The target is a dinitrogenase iron-molybdenum cofactor biosynthesis domain-containing protein from Ignavibacteriota, and the sequence used may be a single domain of it. The site combines largely hydrophobic strand residues with neighboring loops and both ends of the chain.

Target sequence: MKIAICSLSECKYSIIANSISETKYILIYDFIENKVIEKITNNFLNSPSSEIFCAQLLISKGISAVVCQNFEDNAKKLFDAANIQVIEDIQNMMV

Starting design, an 83-residue helical minibinder: DDEEILEILLILFAILYNLLSPYLSEEEMKKIQEEFVRFKEKVKKDPDNYEKYNEEAQEIYMKYKEKLIELKEKKKEEKEKNN

In silico complex, binder last:
């Protein structure tokens, strides 16, 4: 089971990006191996279509969920259509 | 860095909480949340023991990861039997 984590750091998935378009890295975490198995550098950082391009890329990776602080409605629709759980507002959820 | 490792495990708790939610009742989810809150408060009260808390956090992580895997497998098997 694999998830995508939008991170500002390539080695610290506890630093969750505000949005996919602002994320420097997308980390693919594998719960079977208990580690990050892939690091994707966002080559479209702050680009107008970055979130949709990244969403389509992640759908191709065979992930079960995606984690970021915020998602645009169109990206959420793409993830929902692919049966990928959207996890947002993560750092406020455990207070 | 032991503090950094603990921060990573705490974020994994939040992720696991969200992943378990579709499979469990609100009562079960509340119990899990209370366990995570109690652990986080224990760490705040005794910040010098990061190595011990890393080990405890990893045990909690493995418990709920195994629970998630079991619940997903059970749901998949139920769907296959009904088809």
């Amino acid at each position: 089971m694999k998830i995508a984590i939008c991170s500002l750091s390539e080695c610290k998935y506890s630093i969750i990006a505000n949005s996919i378009s602002e994320t420097k890295y997308i980390l693919i975490y594998d719960f079977i191996e208990n580690k990050v198995i892939e690091k994707i550098t966002n080559n479209f950082l702050n680009s107008p279509s970055s979130e949709i391009f990244c969403a389509q890329l992640l759908i191709s990776k065979g992930i079960s969920a995606v984690v970021c602080q915020n998602f645009e409605d169109n990206a959420k629709k793409l993830f929902d259509a692919a049966n990928i759980q959207v996890i947002e507002d993560i750092q406020n959820m455990m207070v | 860095d032991d503090e950094e490792i603990l921060e990573i495990l705490l974020i994994l708790f939040a992720i696991l909480y969200n992943l378990l939610s579709p499979y469990l009742s609100e009562e079960e989810m509340k119990k899990i949340q209370e366990e995570f809150v109690r652990f986080k408060e224990k760490v705040k009260k005794d910040p010098d023991n990061y190595e011990k808390y890393n080990e405890e956090a990893q045990e909690i992580y493995m418990k709920y990861k195994e629970k998630l895997i079991e619940l997903k497998e059970k749901k998949k098997e139920e769907k296959e039997k009904n088809n």

Binder helix 1 runs across the site, touching the target's K12–S14 loop, strand residues I3, Y29, V67 and I87, and the C-terminal tail from I90 onward. Helix 2 also meets that tail, while helix 3 lies against target M1, F31 and N34. All structures and binding effects here come from computation and would have to be confirmed by experiment. Substitutions are always in the binder, and each mutant is built on the incumbent, the best design so far, and compared with it.

## Mutant 1: E4->Y + L68->R

E4, on helix 1, forms a salt bridge with target K12, and L68, on helix 3, rests against target M1. The pair is predicted to impair binding severely. No reliable bound pose emerges, so neither substitution can be blamed alone. Losing a charge pair and placing a charge beside methionine are both plausible costs.

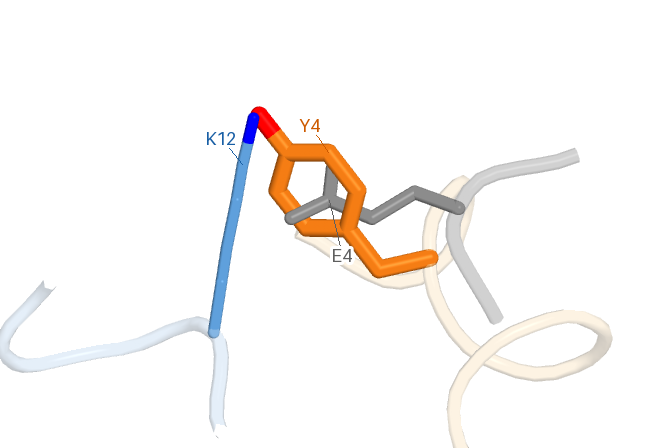
E4->Y near target K12, with the mutant laid onto the earlier design's pose, the old side chain in gray, the new one in orange and the target in blue. Dashes in these pictures mark polar contacts in a single prediction; the discussion ignores those that don't recur across predictions.

## Mutant 2: A14->I + K65->L

A14, on helix 1, touches target I90 and M94. K65, on helix 3, lies along target F31 and hydrogen-bonds to its backbone and to N34. Predicted binding is greatly reduced, and the binder cannot be placed with confidence. Leucine cannot make lysine's side-chain hydrogen bonds, and isoleucine may fit poorly against the tail, but the effects are not separated.

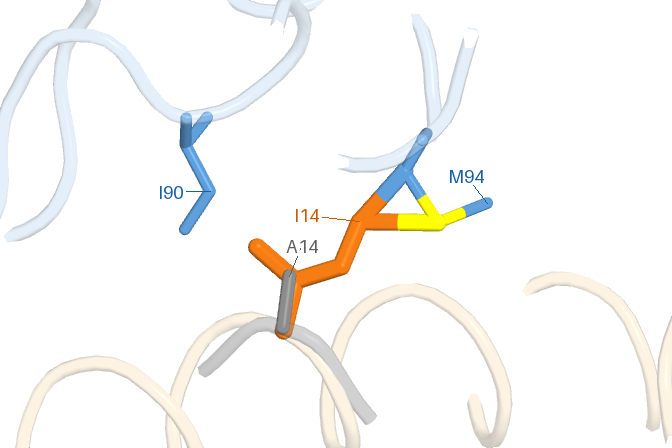
A14->I with target I90 and M94.

## Mutant 3: N18->R

N18, on helix 1, has a backbone hydrogen bond with target Q85 and contacts I87 and M93. Arginine is predicted to improve binding, and this mutant becomes the incumbent. R18 keeps the Q85 and I87 interactions and adds a hydrogen bond to the target's E88 backbone, although binder A14 loses target M94. The longer side chain probably helps by bringing a donor within reach of an available carbonyl.

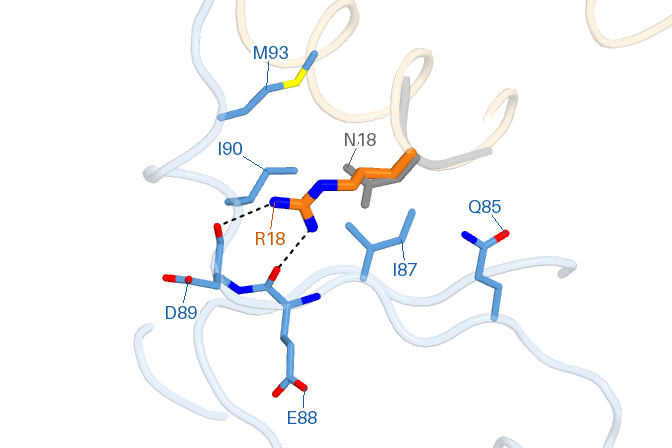
N18->R among target Q85, I87, E88 and M93.

## Mutant 4: I11->S + R18->H

In the incumbent, I11 on helix 1 sits against target S14, I16 and I90, while R18 engages Q85, I87 and E88. This mutant is far inferior by the score and has no dependable pose. Serine likely gives up hydrophobic coverage, and histidine may be too short to reach E88.

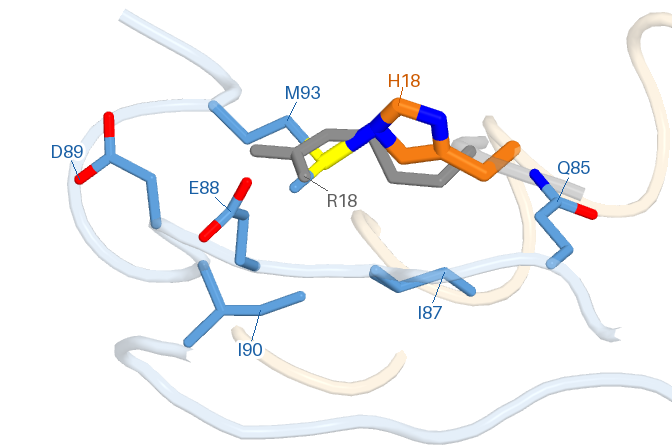
R18->H with target Q85, I87 and E88.

## Mutant 5: E4->D + I8->L

E4 pairs with target K12, and I8, one helical turn along, touches target Y13. Predicted binding is improved, and both substitutions are carried forward. D4 retains the salt bridge, L8 spreads across target K12, Y13 and S14, and binder I11 gains contact with Y13. Leucine's more distant branch point may suit this loop better, though the shorter acid could also contribute.

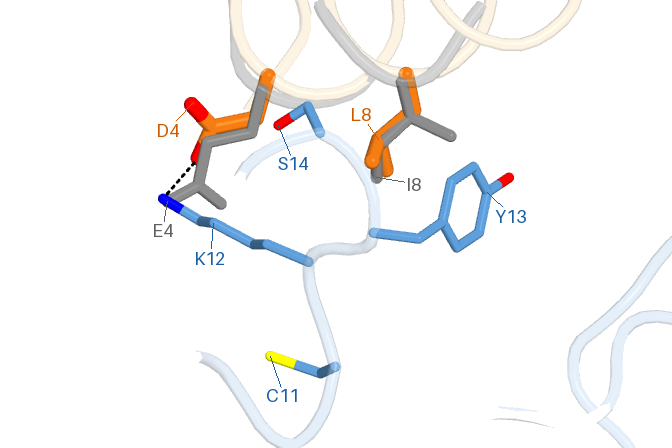
E4->D + I8->L beside target C11, K12, Y13 and S14.

## Mutant 6: K40->R + K65->R

K40, on helix 2, contacts target V95, and K65 hydrogen-bonds to target F31 and N34. Although both charges are conserved, the mutant is far inferior by the score. R40 only grazes the tail. R65 bonds to the F31 and I32 backbones but no longer to N34, and binder I11 loses target Y13 and I90. The bulkier guanidinium groups may shift how the binder sits.

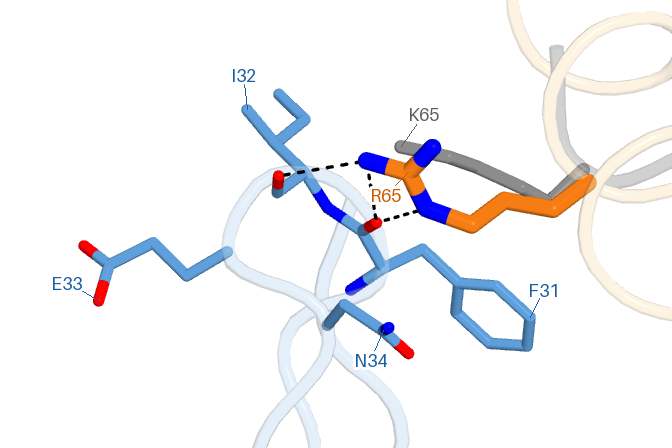
K65->R with target F31, I32, E33 and N34.

## Mutant 7: E7->Q + I15->A

On helix 1, E7 skims target S14, while I15 nestles against target I3, V67 and I90. The combination is predicted to impair binding. Q7 sits closer to S14, but A15 makes only marginal contact with I3 and I87. Some packing appears elsewhere, while binder D4 loses its salt bridge. Alanine probably leaves a gap over the hydrophobic strands.

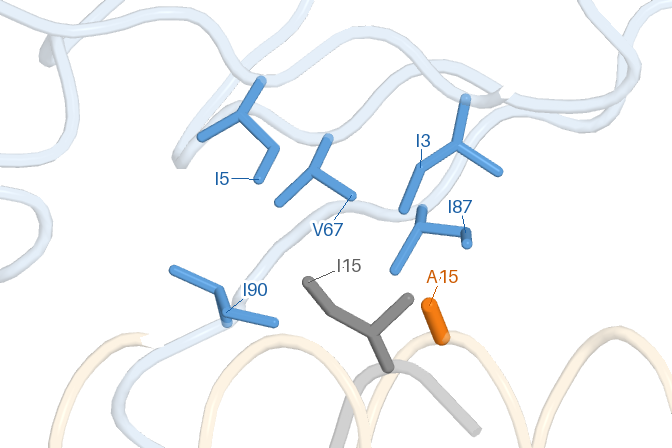
I15->A facing target I3, I5, V67, I87 and I90.

## Mutant 8: L68->F

L68 lies against M1 at the target's N-terminus. With phenylalanine, predicted binding is sharply reduced. F68 still touches M1, but on helix 1, D4 loses its salt bridge, L8 loses target K12 and I11 loses target I90, even as E7 gains a hydrogen bond to target S14. Accommodating the ring may tilt the whole binder.

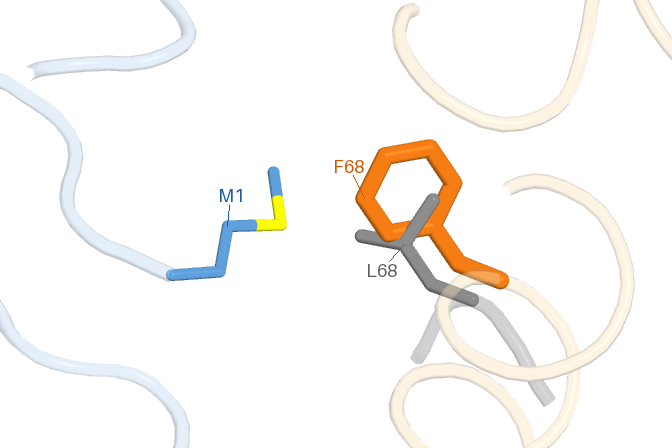
L68->F next to target M1.

## Mutant 9: Y17->N + R18->S + F36->Q

Y17 on helix 1 touches target M93, F36 on helix 2 touches M94, and R18 spans target Q85, I87, E88 and M93. The score places this mutant far below the incumbent. N17 and Q36 make no lasting contact, and S18 keeps only Q85 and I87. These smaller, polar side chains probably leave the methionine-rich tail uncovered, with the loss of the E88 bond adding to the cost.

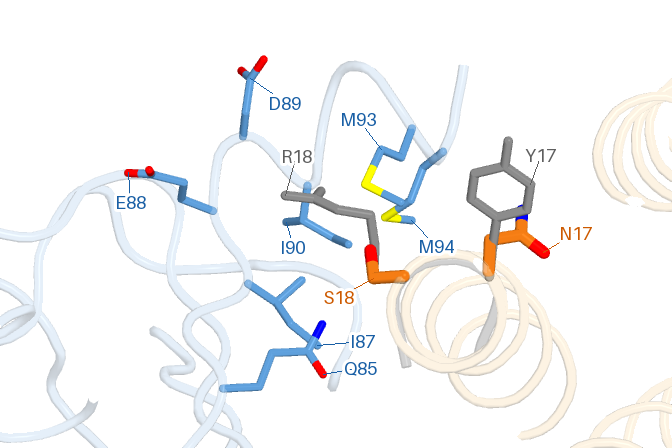
Y17->N + R18->S with target Q85, I87, E88, M93 and M94.

## Mutant 10: E7->Q

E7 lies at the edge of the interface, just brushing target S14. Predicted binding is essentially unchanged, and the incumbent stays. Q7 is equally peripheral, and a new contact between binder I15 and target I5 brings no evident benefit. This points to I15->A as the likely source of the loss in mutant 7.

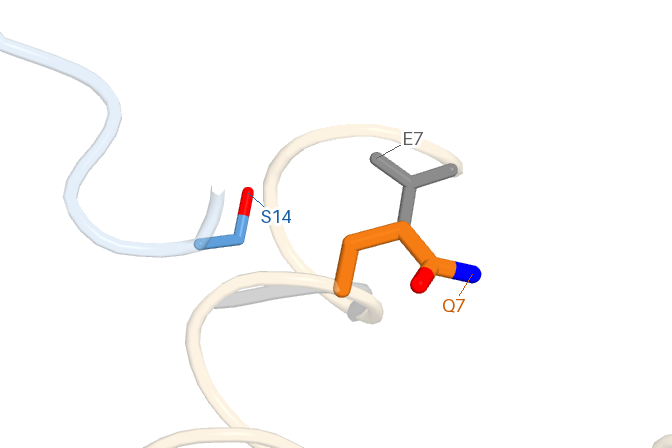
E7->Q near target S14.

## Mutant 11: K65->D

K65 donates hydrogen bonds to the target's F31 backbone and to N34. Aspartate is predicted to impair binding strongly. D65 still touches F31 but makes neither bond, and helix 1 loses some packing against target K12, Y13 and I90. A short carboxylate cannot donate to a carbonyl, which likely explains the result.

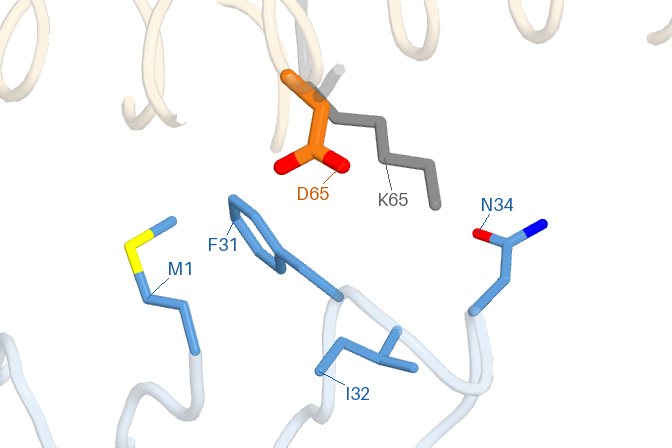
K65->D with target M1, F31, I32 and N34.

## Mutant 12: E7->Q + A14->R + V37->K

E7 grazes target S14, A14 contacts target I90 and M93, and V37 on helix 2 has no consistent partner. The mutant is superior by the score, and all three substitutions enter the incumbent. R14 hydrogen-bonds to the backbones of target I90, Q91 and V95 and lies against I90, M93 and V95. Binder Q33 and F36 also pick up V95, while I11 and I15 give up target I90 and F36 gives up M94. Q7 remains marginal and K37 stays off the target, so R14 securing the tail is the likeliest explanation, though it is not isolated here.

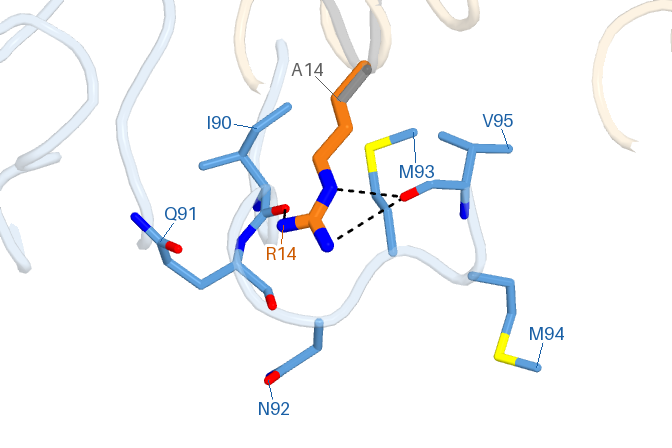
A14->R along the target tail from I90 to V95.

## Mutant 13: L12->Y + R18->A + L68->Q

L12, on helix 1, fits against target Y13 and Y29. R18 engages the target's Q85–M93 stretch, and L68 covers target M1. Predicted binding falls steeply, with no trustworthy pose to inspect. Crowding by tyrosine, loss of the E88 bond and a polar group beside M1 could each contribute.

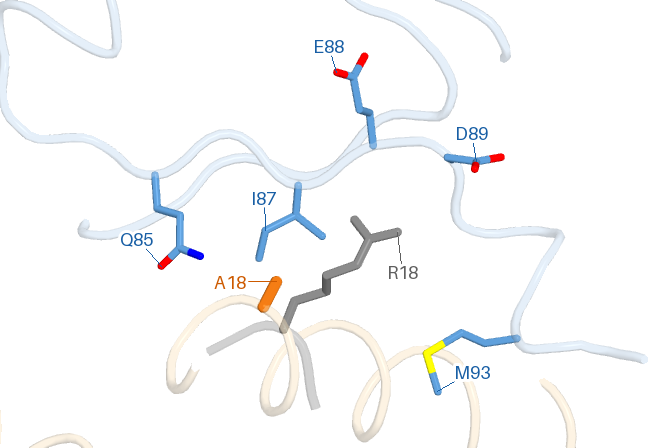
R18->A with target Q85, I87, E88 and M93.

## Mutant 14: L8->F + I15->A + M62->N

L8 covers the target's K12–S14 loop, I15 contacts target I3, I5 and V67, and M62 on helix 3 lightly touches target N34. This mutant is inferior by the score. F8 now meets target I5, Y13 and Y29, A15 scarcely reaches the surface, and N62 has no stable contact. Binder D4 trades its salt bridge for hydrogen bonds to target Y13 and S14. The new interactions apparently fail to offset the losses, which again include the packing at position 15.

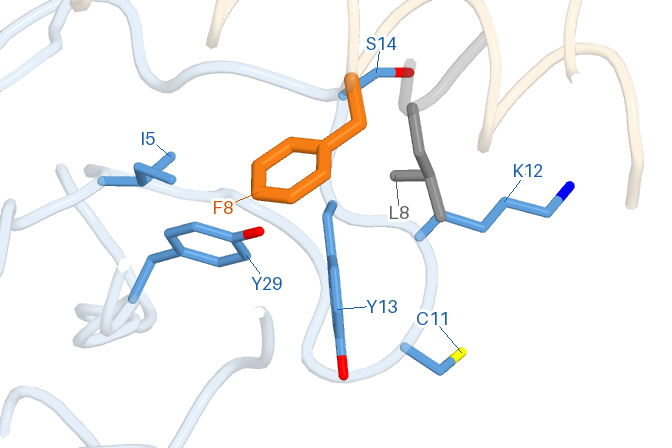
L8->F among target I5, K12, Y13, S14 and Y29.

## Mutant 15: L8->I + Y61->F + K65->R

L8 lies on the target's K12–S14 loop. On helix 3, Y61 rests on target F31 and hydrogen-bonds to Y29 and N34, while K65 bonds to F31 and N34. Together the substitutions are predicted to impair binding greatly. Binder I8 keeps the loop contacts, but F61, lacking the hydroxyl, loses its bonds and most of its packing. R65 again exchanges the N34 bond for one to the target's I32 backbone, and helix 1 loses some packing. Disrupted hydrogen bonding around N34 is a likely cause.

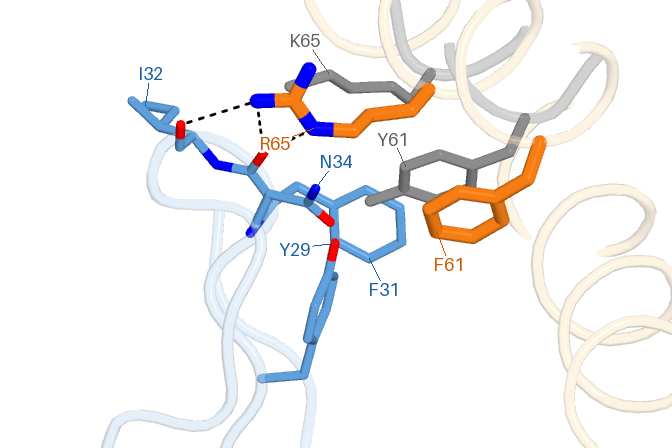
Y61->F + K65->R with target Y29, F31, I32 and N34.

## Mutant 16: R14->I

R14 lies along the target tail and bonds to the backbones of I90, Q91 and V95. Predicted binding is much reduced by this single substitution. I14 still touches target I90 and M93, but the hydrogen bonds and its V95 contact are gone. Hydrophobic bulk alone seems insufficient here, which supports the role inferred for arginine in mutant 12.

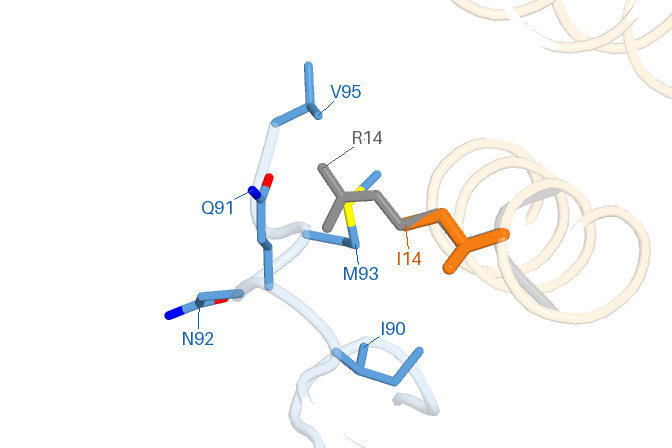
R14->I beside target I90, Q91, N92, M93 and V95.

## Mutant 17: L12->Y + R14->L + R18->Q

L12 contacts target Y13 and Y29, while R14 and R18 bond to the target backbone between E88 and V95. By the score the mutant is far inferior, and its placement is uncertain. Removing both arginines probably releases the tail. L12->Y again accompanies other substitutions, so its own effect is unknown.

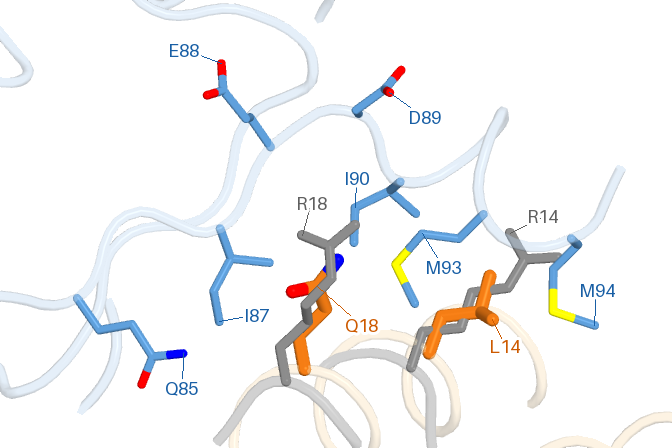
R14->L + R18->Q with target Q85, I87, E88, I90 and M93.

## Mutant 18: I5->A

The binder's I5, on helix 1, has no persistent contact with the target. Predicted binding is about the same, and the incumbent is kept. A5 also stays clear of the interface, which probably explains the tolerance.

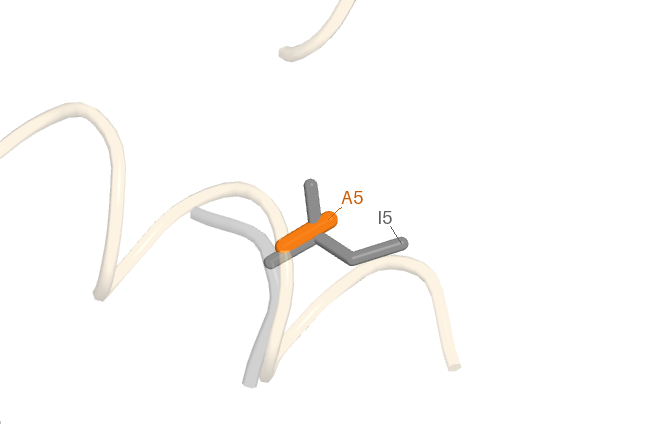
I5->A in the binder, with no target residue close enough to draw.

## The resulting design

The best design is mutant 12, which carries E4->D + E7->Q + I8->L + A14->R + N18->R + V37->K. Its predicted binding is greatly improved over the start, and its interface is modelled with confidence.

Final sequence: DDEDILQLLLILFRILYRLLSPYLSEEEMKKIQEEFKRFKEKVKKDPDNYEKYNEEAQEIYMKYKEKLIELKEKKKEEKEKNN

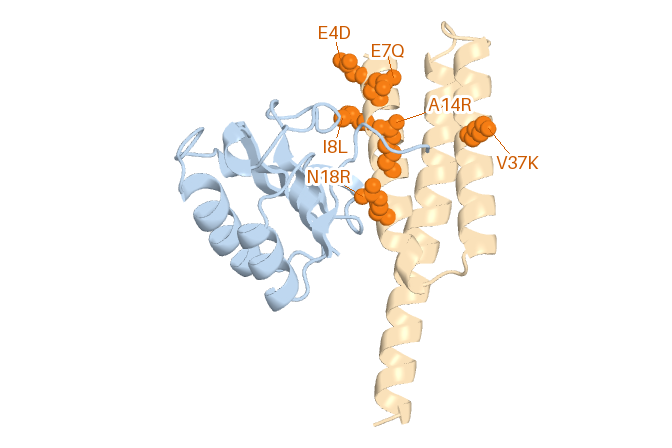
The whole final complex, with the target in pale blue, the binder in pale orange and side chains that differ from the start as orange spheres.

## What this target wants

The predictions favor a helix with an aliphatic face and long hydrogen-bond donors beside it. Binder I15 covers target I3, I5 and V67, while L8, I11 and L12 gather around target Y13, and L16 and L19 meet target F31. Arginines at binder positions 14 and 18 reach the backbone of the target's tail, and each is supported by a single substitution. Binder Y17, F36 and K40 add packing on that tail, and an acid at position 4 pairs with target K12.

On helix 3, the predictions favor Y61 and K65 for hydrogen bonding around target Y29, F31 and N34, and leucine at 68 against target M1. Binder positions 5 and 7 tolerate the replacements tried.

The predictions argue against shrinking I15, shortening either arginine, placing an acid at 65 or putting phenylalanine at 68. Even the conservative K65->R and Y61->F appear only in mutants with much weaker predicted binding, although neither is tested alone.